A tyrosine on a loop marks this site on the YkgJ family cysteine cluster protein from Methanocalculus, offering both an aromatic ring and a hydroxyl group to an 81-residue minibinder. All structures and binding outcomes here come from computational prediction, not measurement.

Target sequence: MAFECNQCGDCCSHLGLVHRIIQDLGDHRYVVRNEYTGERTTVTVAPGMLSLFNDRRTLVDRPEACPFFRFARENGKGYCCVHATRPEICRDYGCWRILILDRDGRRVGRIMASRHLASEDSDLLRLFREEMALHAELSDSEWDRVIIRMVHAAGYRVCR

Starting binder: NLRHVNIEGLSKAESRRLGQALLRESQRIANRLSGGDQIPAMFGVMALRKRLANMDAMSPEERQENLRRIHDLYLEVWRKQ

Backbone model:
């Protein structure tokens, strides 16, 4: 199953601490610095997003939001106004890269690109809390293999 | 005490070992955060992991600066506790 953003805005609402506009190039183009890596990305606000980008309400309501993030008033969905040209770390971040299901096929957890487990399943949370830090230095592919084995052994199913 | 550890003048092997310890602790902290601080911490861990993975190709001077940046990322994540 390929990653598809649910447009909930949970991550983008906090990326203003990561992404800073350091230059306005004109023509709706900006240079954005990733404050953690120092990488600079030239981004363009999509023409169809200009009206939404000029609506600053999201930034008032969520002062930690990425400068290019907006909620659309008409549908409540979150939009990255520079999605096609977004920084590499945002291209690498998936809302989930491993979906975890219980024995009945219910969605009970998801593992983010950051290796964080988002779940309300207490047994799964306990399993991850006990094991996750022990494998922090593994590559992503090796880490995924370890985690998939672990959750399978505990009776869960995995979707990618 | 990783907040105050010496990061200057380390060998390549020492730098890698310290970077790995900083990554492990940063990941542990990020996993325990909640609310609005967790997302920036998760991105900090991703950035730290990328910098550590790139260290093998660096000159000694680049490696030393990279280790300083890795330590700065750890401190940013630590401060969110």
């Amino acid at each position: 199953m390929a990653f598809e953003c649910n447009q909930c805005g949970d991550c983008c609402s906090h990326l203003g601490l990561v992404h800073r506009i350091i230059q306005d190039l004109g023509d709706h183009r900006y240079v954005v610095r990733n404050e953690y890596t120092g990488e600079r990305t030239t981004v363009t606000v999509a023409p169809g997003m200009l009206s939404l980008f000029n609506d600053r309400r999201t930034l008032v309501d969520r002062p930690e939001a990425c400068p290019f993030f907006r909620f659309a008033r008409e549908n409540g969905k979150g939009y990255c106004c520079v999605h096609a040209t977004r920084p590499e770390i945002c291209r690498d971040y998936g809302c989930w890269r491993i979906l975890i299901l219980d024995r009945d096929g219910r969605r009970v957890g998801r593992i983010m690109a950051s290796r964080h487990l988002a779940s309300e399943d207490s047994d799964l949370l306990r399993l991850f809390r006990e094991e996750m830090a022990l494998h922090a230095e593994l590559s992503d592919s090796e880490w995924d293999r370890v985690i998939i084995r672990m959750v399978h052994a505990a009776g869960y199913r995995v979707c990618r | 005490n990783l907040r105050h550890v010496n990061i200057e003048g380390l060998s390549k092997a020492e730098s890698r070992r310290l970077g790995q310890a900083l990554l492990r602790e940063s990941q542990r902290i990020a996993n325990r955060l909640s609310g609005g601080d967790q997302i920036p911490a998760m991105f900090g861990v991703m950035a730290l992991r990328k910098r550590l993975a790139n260290m093998d190709a660096m000159s000694p001077e680049e490696r030393q600066e990279n280790l300083r940046r890795i330590h700065d990322l750890y401190l940013e994540v630590w401060r969110k506790q």

That tyrosine, target Tyr36, initially meets the binder's second and third helices. Below, target residues are labelled as such, and all others are the binder's. Each candidate is compared with the parent sequence, the best design so far.

## Candidate 1

Met46 changes to Ala, Met55 to Val and Trp78 to Phe. Only Met46, in helix 2, steadily touches the target, at Ile89, Asp92, Tyr93 and Ser114. The candidate is predicted to bind far more tightly and becomes the parent sequence.

Ala46 just grazes target Ile89, and the binder shifts, bringing Phe43, Ala47 and Leu48 against target Cys11, Ile89 and Thr37, respectively. Removing methionine may let the helix reseat, though the other changes could contribute.

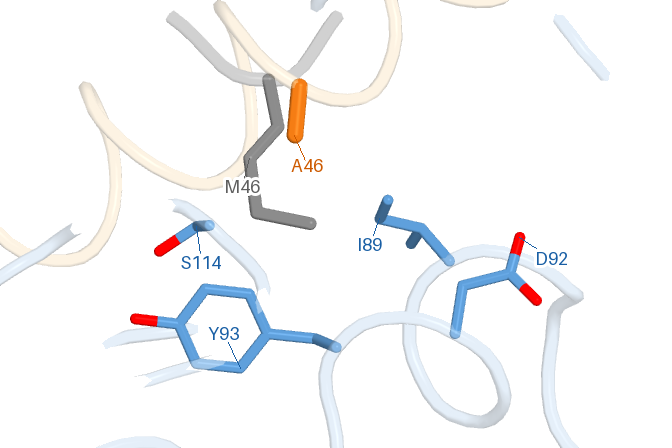
Met46 (gray) to Ala (orange), with target Ile89, Asp92, Tyr93 and Ser114 in blue. In every panel, a dashed line is a polar contact in that particular model; some don't hold up in repeat predictions, and the text doesn't count them.

## Candidate 2

The changes are Ala13 to Glu, Phe43 to Trp and His71 to Arg. Phe43, the only interface residue among them, nestles against target Cys11, Leu15, Ile89 and Tyr93. Predicted affinity is much lower. No reliable binding arrangement emerges, so overcrowding by tryptophan is only a guess.

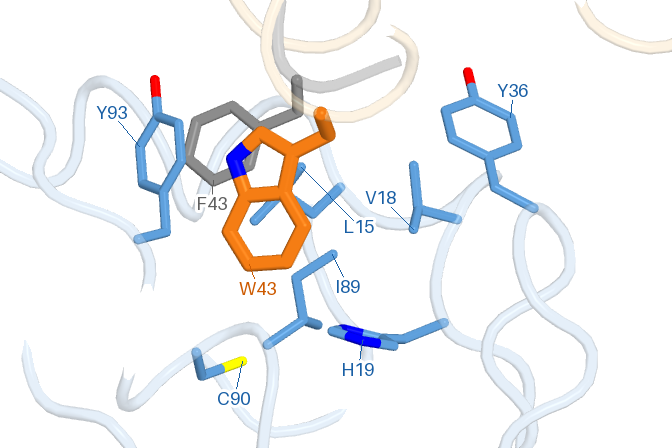
Phe43 to Trp, with target Leu15, Ile89 and Tyr93.

## Candidate 3

Phe43 to Val alters the same hydrophobic contact, alongside Arg28 to Ile and Arg49 to Lys, both without steady partners. This candidate is predicted to bind worse. Val43 reaches target Leu15, Val18, Ile89 and Tyr93, and Ile28 meets target Glu137. Valine may fill the patch less fully than phenylalanine.

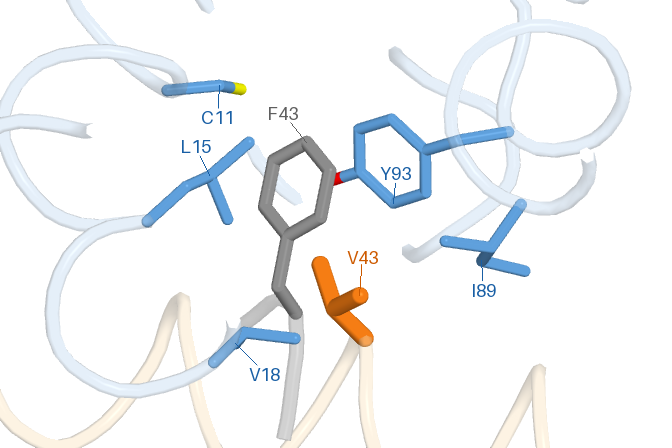
Phe43 to Val, with target Cys11, Leu15, Val18, Ile89 and Tyr93.

## Candidate 4

Arg24 changes to Lys, Ala46 to Ile and Glu76 to Leu. Arg24 has no steady partner, Ala46 brushes target Ile89, and Glu76 in helix 3 hydrogen-bonds to target Tyr36. Binding is predicted to be far weaker. Ile46 contacts target Ile89, Tyr93 and Ala113, but the binder moves and leucine cannot supply the hydrogen bond. Either could outweigh the added packing.

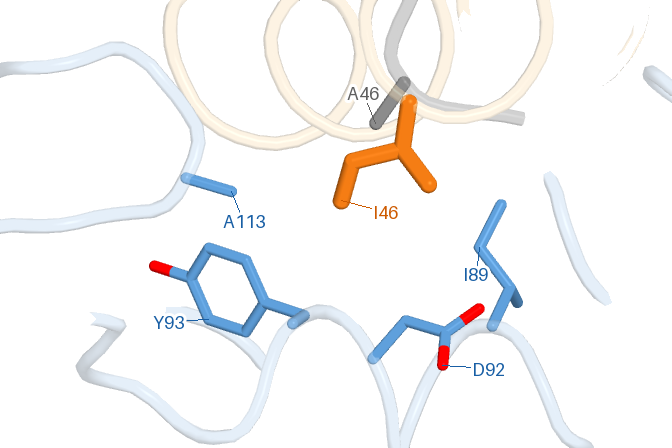
Ala46 to Ile, with target Ile89, Tyr93 and Ala113.

## Candidate 5

Ser34 to Met, in a loop outside the interface, accompanies Pro40 to Trp and Ala46 to Val. Pro40 rests on target His14 and Leu17, while Ala46 skims target Ile89. The result is predicted to bind much worse.

Trp40 hydrogen-bonds to target Tyr36 and Val46 meets target Ile89 and Tyr93, but Arg69 and Glu76 lose bonds to target Thr37 and Tyr36, respectively. The gains seem to come at helix 3's expense.

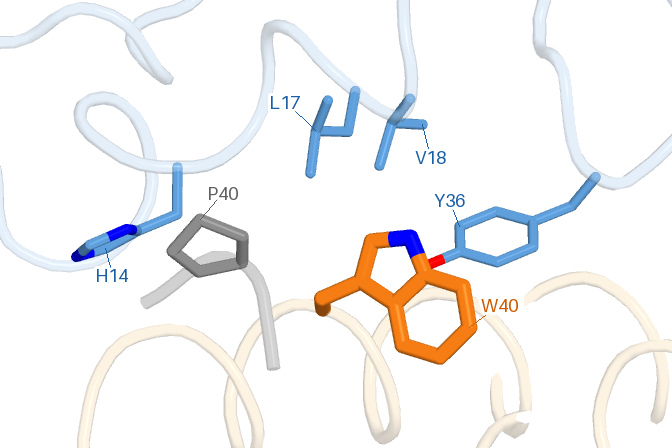
Pro40 to Trp, with target His14, Leu17 and Tyr36.

## Candidate 6

Ala21 changes to Ile, Asn31 to Ser and Met42 to Phe. The first two lack steady contacts, and Met42 lightly touches target Tyr93 and Ser114. Predicted affinity is essentially unchanged, so the parent sequence stays. Phe42 settles against target Ser114, a small polar residue that probably offers a ring little.

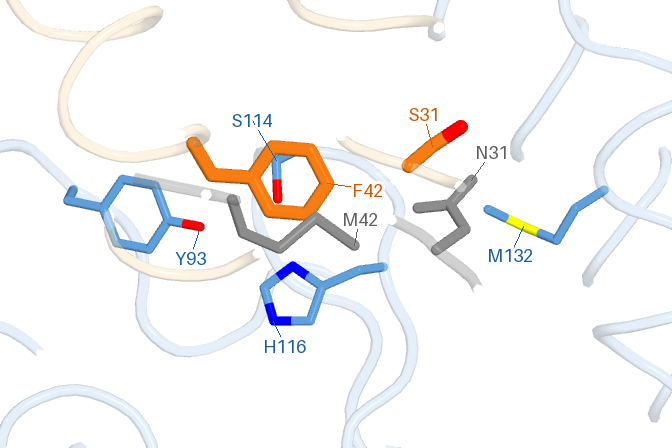
Met42 to Phe and Asn31 to Ser, with target Tyr93, Ser114 and His116.

## Candidate 7

Here Asn31 changes to Ala, Pro40 to Arg and Arg69 to Lys. Asn31 is unengaged, Pro40 contacts target His14 and Leu17, and Arg69 hydrogen-bonds to the backbone of target Glu35, Tyr36 and Thr37. The candidate is predicted to bind far more weakly.

Arg40 forms a salt bridge with target Glu64, but Lys69 releases the loop and the binder shifts. Lysine lacks arginine's broad array of hydrogen-bond donors, a plausible cause.

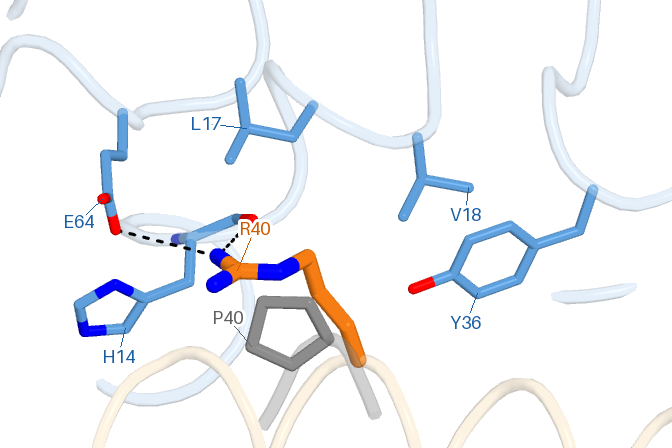
Pro40 to Arg, with target His14, Leu17, Val18 and Glu64.

## Candidate 8

Helix 2 takes Ile39 to Met, Pro40 to Met and Gly44 to Leu. Ile39 lies against target Cys11 and His14, Pro40 against target His14 and Leu17, and Gly44 grazes target Tyr36. Predicted affinity is far lower. The binder cannot be placed reliably, leaving no contacts to explain why.

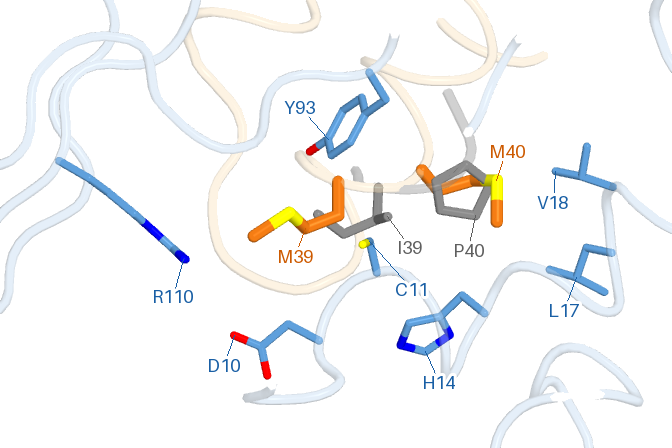
Ile39 to Met and Pro40 to Met, with target Cys11, His14 and Leu17.

## Candidate 9

Ile39 to Met, by target Cys11 and His14, now joins Gly44 to Ile, by target Tyr36, and Arg49 to Lys, outside the interface. Much weaker binding is predicted. Met39 loses target His14, Ile44 presses on target Tyr36, and the binder shifts, breaking Lys50's salt bridge to target Asp92. Glycine may leave room that the tyrosine needs.

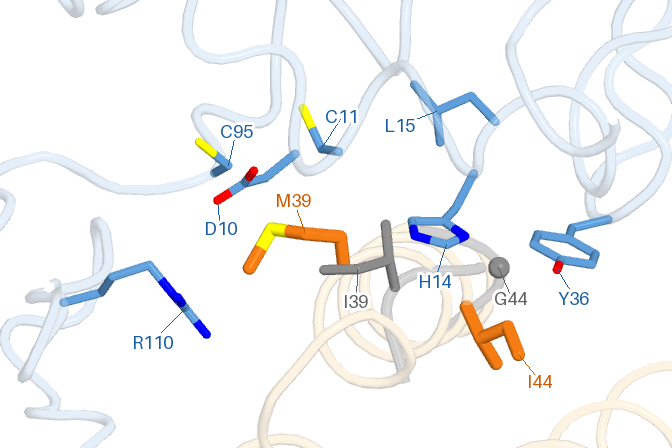
Ile39 to Met and Gly44 to Ile, with target Cys11, His14 and Tyr36.

## Candidate 10

Gln38 changes to Gly, Arg69 to His and Glu76 to Lys. Gln38 brushes target His116, and the others hold the target's Tyr36 loop. This version is predicted to bind far worse. In the shifted complex, His69 has no steady partner and Lys76 bonds to the backbone of target Glu35 instead. Helix 3's original hydrogen bonds appear hard to replace.

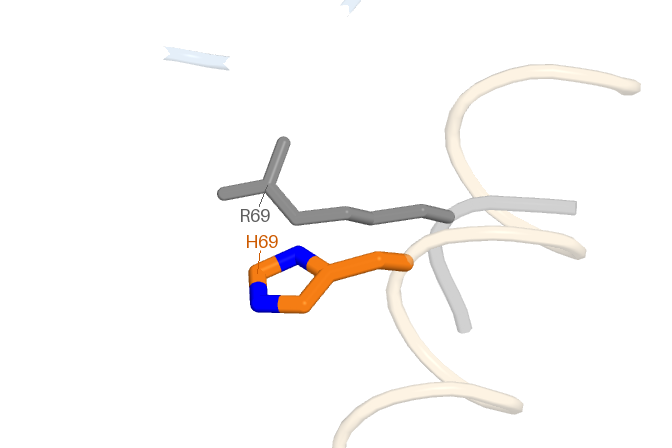
Arg69 to His, with the old binder overlaid on the new placement and no target residue near enough to draw.

## Candidate 11

The changes are Pro40 to Arg, Val45 to Ile and Ala46 to Phe. Pro40 sits on target His14 and Leu17, Val45 lacks steady contacts, and Ala46 skims target Ile89. Predicted affinity is higher, and this becomes the parent sequence.

Arg40 pairs with target Glu64, contacts target Leu17 and Val18, and hydrogen-bonds to target His14's backbone and, through its own backbone, target Tyr36. Phe46 covers target Ile89, Asp92 and Tyr93, where a flat ring may fit better than branched or flexible chains. Unlike candidate 7, this one keeps Arg69, which may let Arg40 help, but no change is tested alone.

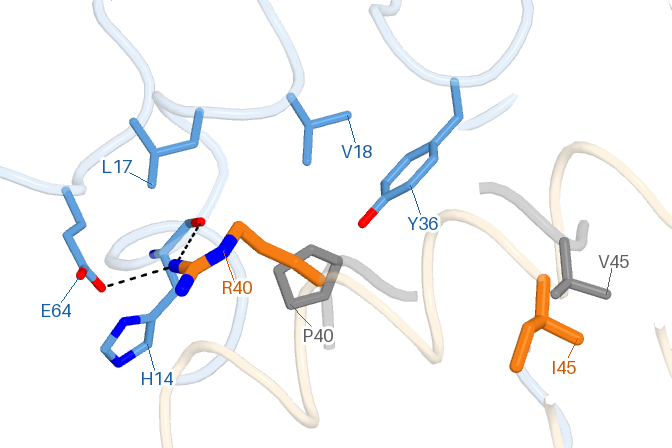
Pro40 to Arg and Val45 to Ile, with target His14, Tyr36 and Glu64.

## Candidate 12

Gln38 changes to His, Gly44 to Phe and Glu76 to Trp. Gln38 now leans on target His116, while Gly44 grazes target Tyr36 and Glu76 bonds to it. The candidate is predicted to bind much more weakly. His38 keeps its partner and Phe44 meets target Val18 and Tyr36, but positions 40 and 76 lose their hydrogen bonds to that tyrosine, probably a poor exchange.

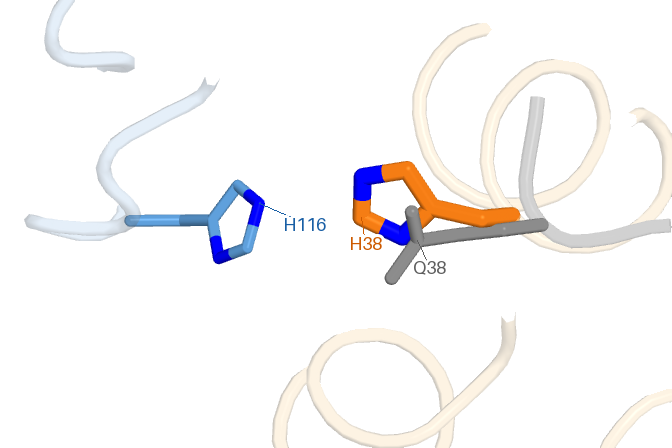
Gln38 to His, with target His116.

## Candidate 13

Gln38 to Tyr comes with Arg49 to Ile and Leu73 to Tyr. Gln38 contacts target His116, Leu73 contacts target Tyr36, and Arg49 is unengaged. Predicted affinity is much lower. Both tyrosines keep those partners, yet Arg40 loses its bond to target Tyr36 and Phe43 leaves target Val18 and His19. The added bulk may disturb helix 2's fit.

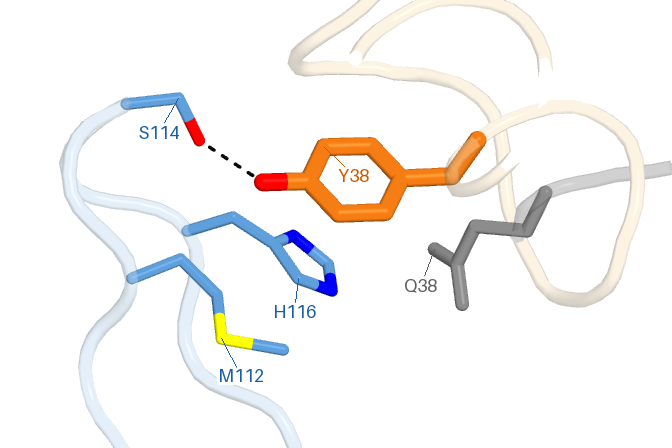
Gln38 to Tyr, with target Met112, Ser114 and His116.

## Candidate 14

Arg40 changes to Leu, Phe46 to Gln and the unengaged Arg49 to Asn. Arg40's partners include target His14 and Glu64, and Phe46 covers target Ile89, Asp92 and Tyr93. Binding is predicted to be far worse. Leu40 loses both those partners, and the binder shifts, although Gln46 bonds to target Asp92's backbone. Losing the charge and the ring together is the likely cost.

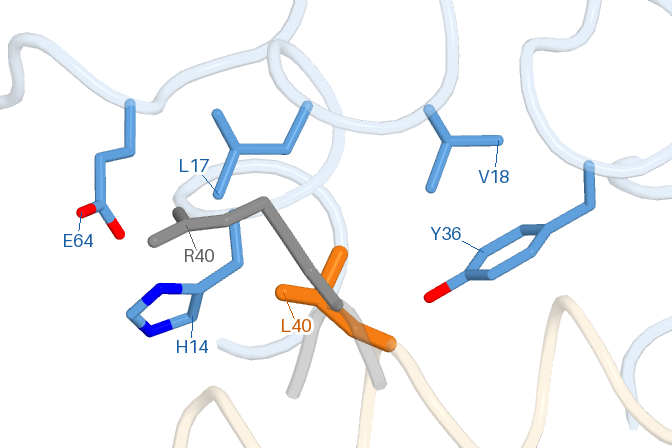
Arg40 to Leu, with target His14, Leu17 and Glu64.

## Candidate 15

Met42 changes to Leu, Phe46 to Ser and Ala47 to Thr. Met42 touches target Ser114, and Phe46 and Ala47 share target Ile89. The candidate is predicted to bind more weakly. Leu42 keeps its contact and Thr47 adds target Thr37, but Ser46 retains only target Tyr93, suggesting that the ring's wider coverage matters.

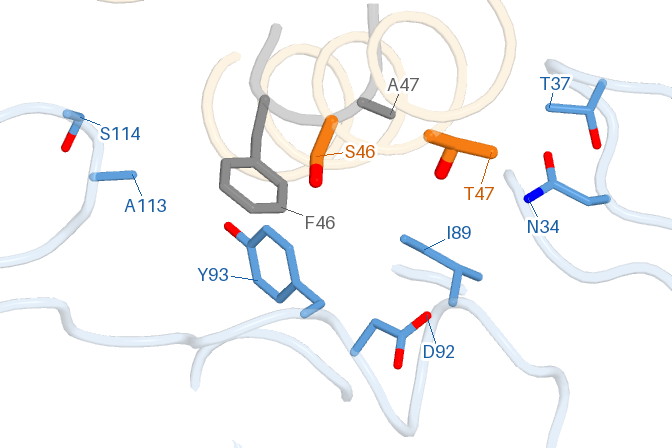
Phe46 to Ser and Ala47 to Thr, with target Thr37, Ile89 and Tyr93.

## Candidate 16

Ile39, Met42 and Arg49 each change to Tyr. Ile39 contacts target Cys11 and His14, Met42 contacts target Ser114, and Arg49 has no steady partner. Predicted affinity is lower. Tyr39 adds target Asp10 and His116, and Tyr42 switches to that histidine. Meanwhile Arg51 loses its salt bridge to target Glu39 and Arg69 its bond to target Glu35, perhaps outweighing the new packing.

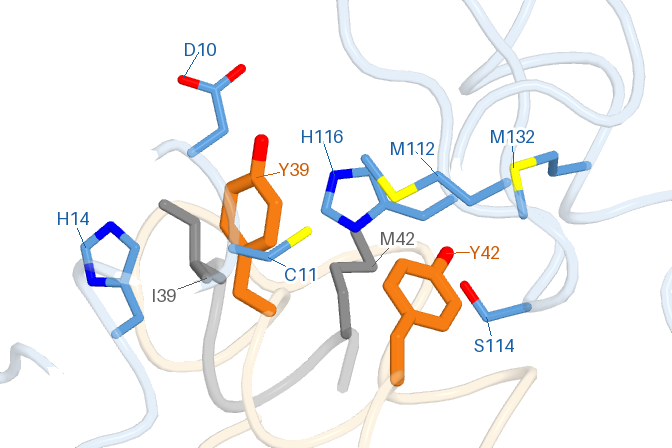
Ile39 to Tyr and Met42 to Tyr, with target Asp10, His14, Ser114 and His116.

## What the target wants

Candidate 11 is the best overall and is predicted to bind far more tightly than the start. It carries Pro40 to Arg, Val45 to Ile, Met46 to Phe, Met55 to Val and Trp78 to Phe.

Final binder: NLRHVNIEGLSKAESRRLGQALLRESQRIANRLSGGDQIRAMFGIFALRKRLANVDAMSPEERQENLRRIHDLYLEVFRKQ

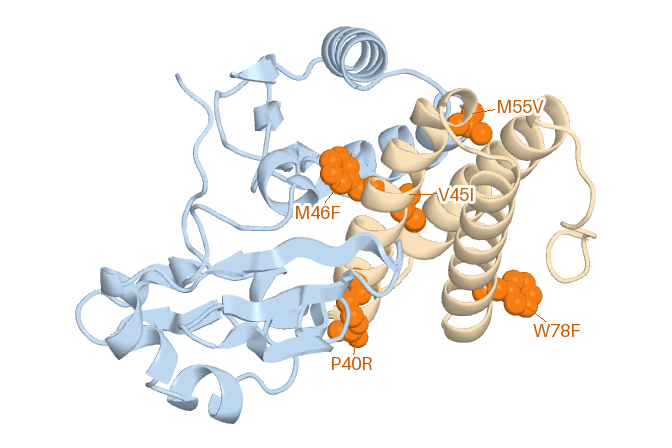
The final complex, with the target pale blue, the binder pale orange and side chains differing from the start as orange spheres.

Because changes always come in groups, individual preferences are inferences. On helix 2, the predictions favor phenylalanines at 43 and 46 against target Ile89 and Tyr93, Ile39 beside target Cys11 and His14, and glycine at 44. Around this hydrophobic center, positively charged Arg40, Lys50 and Arg51 pair with target Glu64, Asp92 and Glu39, respectively.

On helix 3, they favor holding the target's Tyr36 loop with Arg69 on its backbone and Leu73 and Glu76 on the tyrosine. They argue against resizing Phe43, placing Ile or Val at 46, adding bulk at 44 or 73, and trading that loop's hydrogen bonds for extra packing.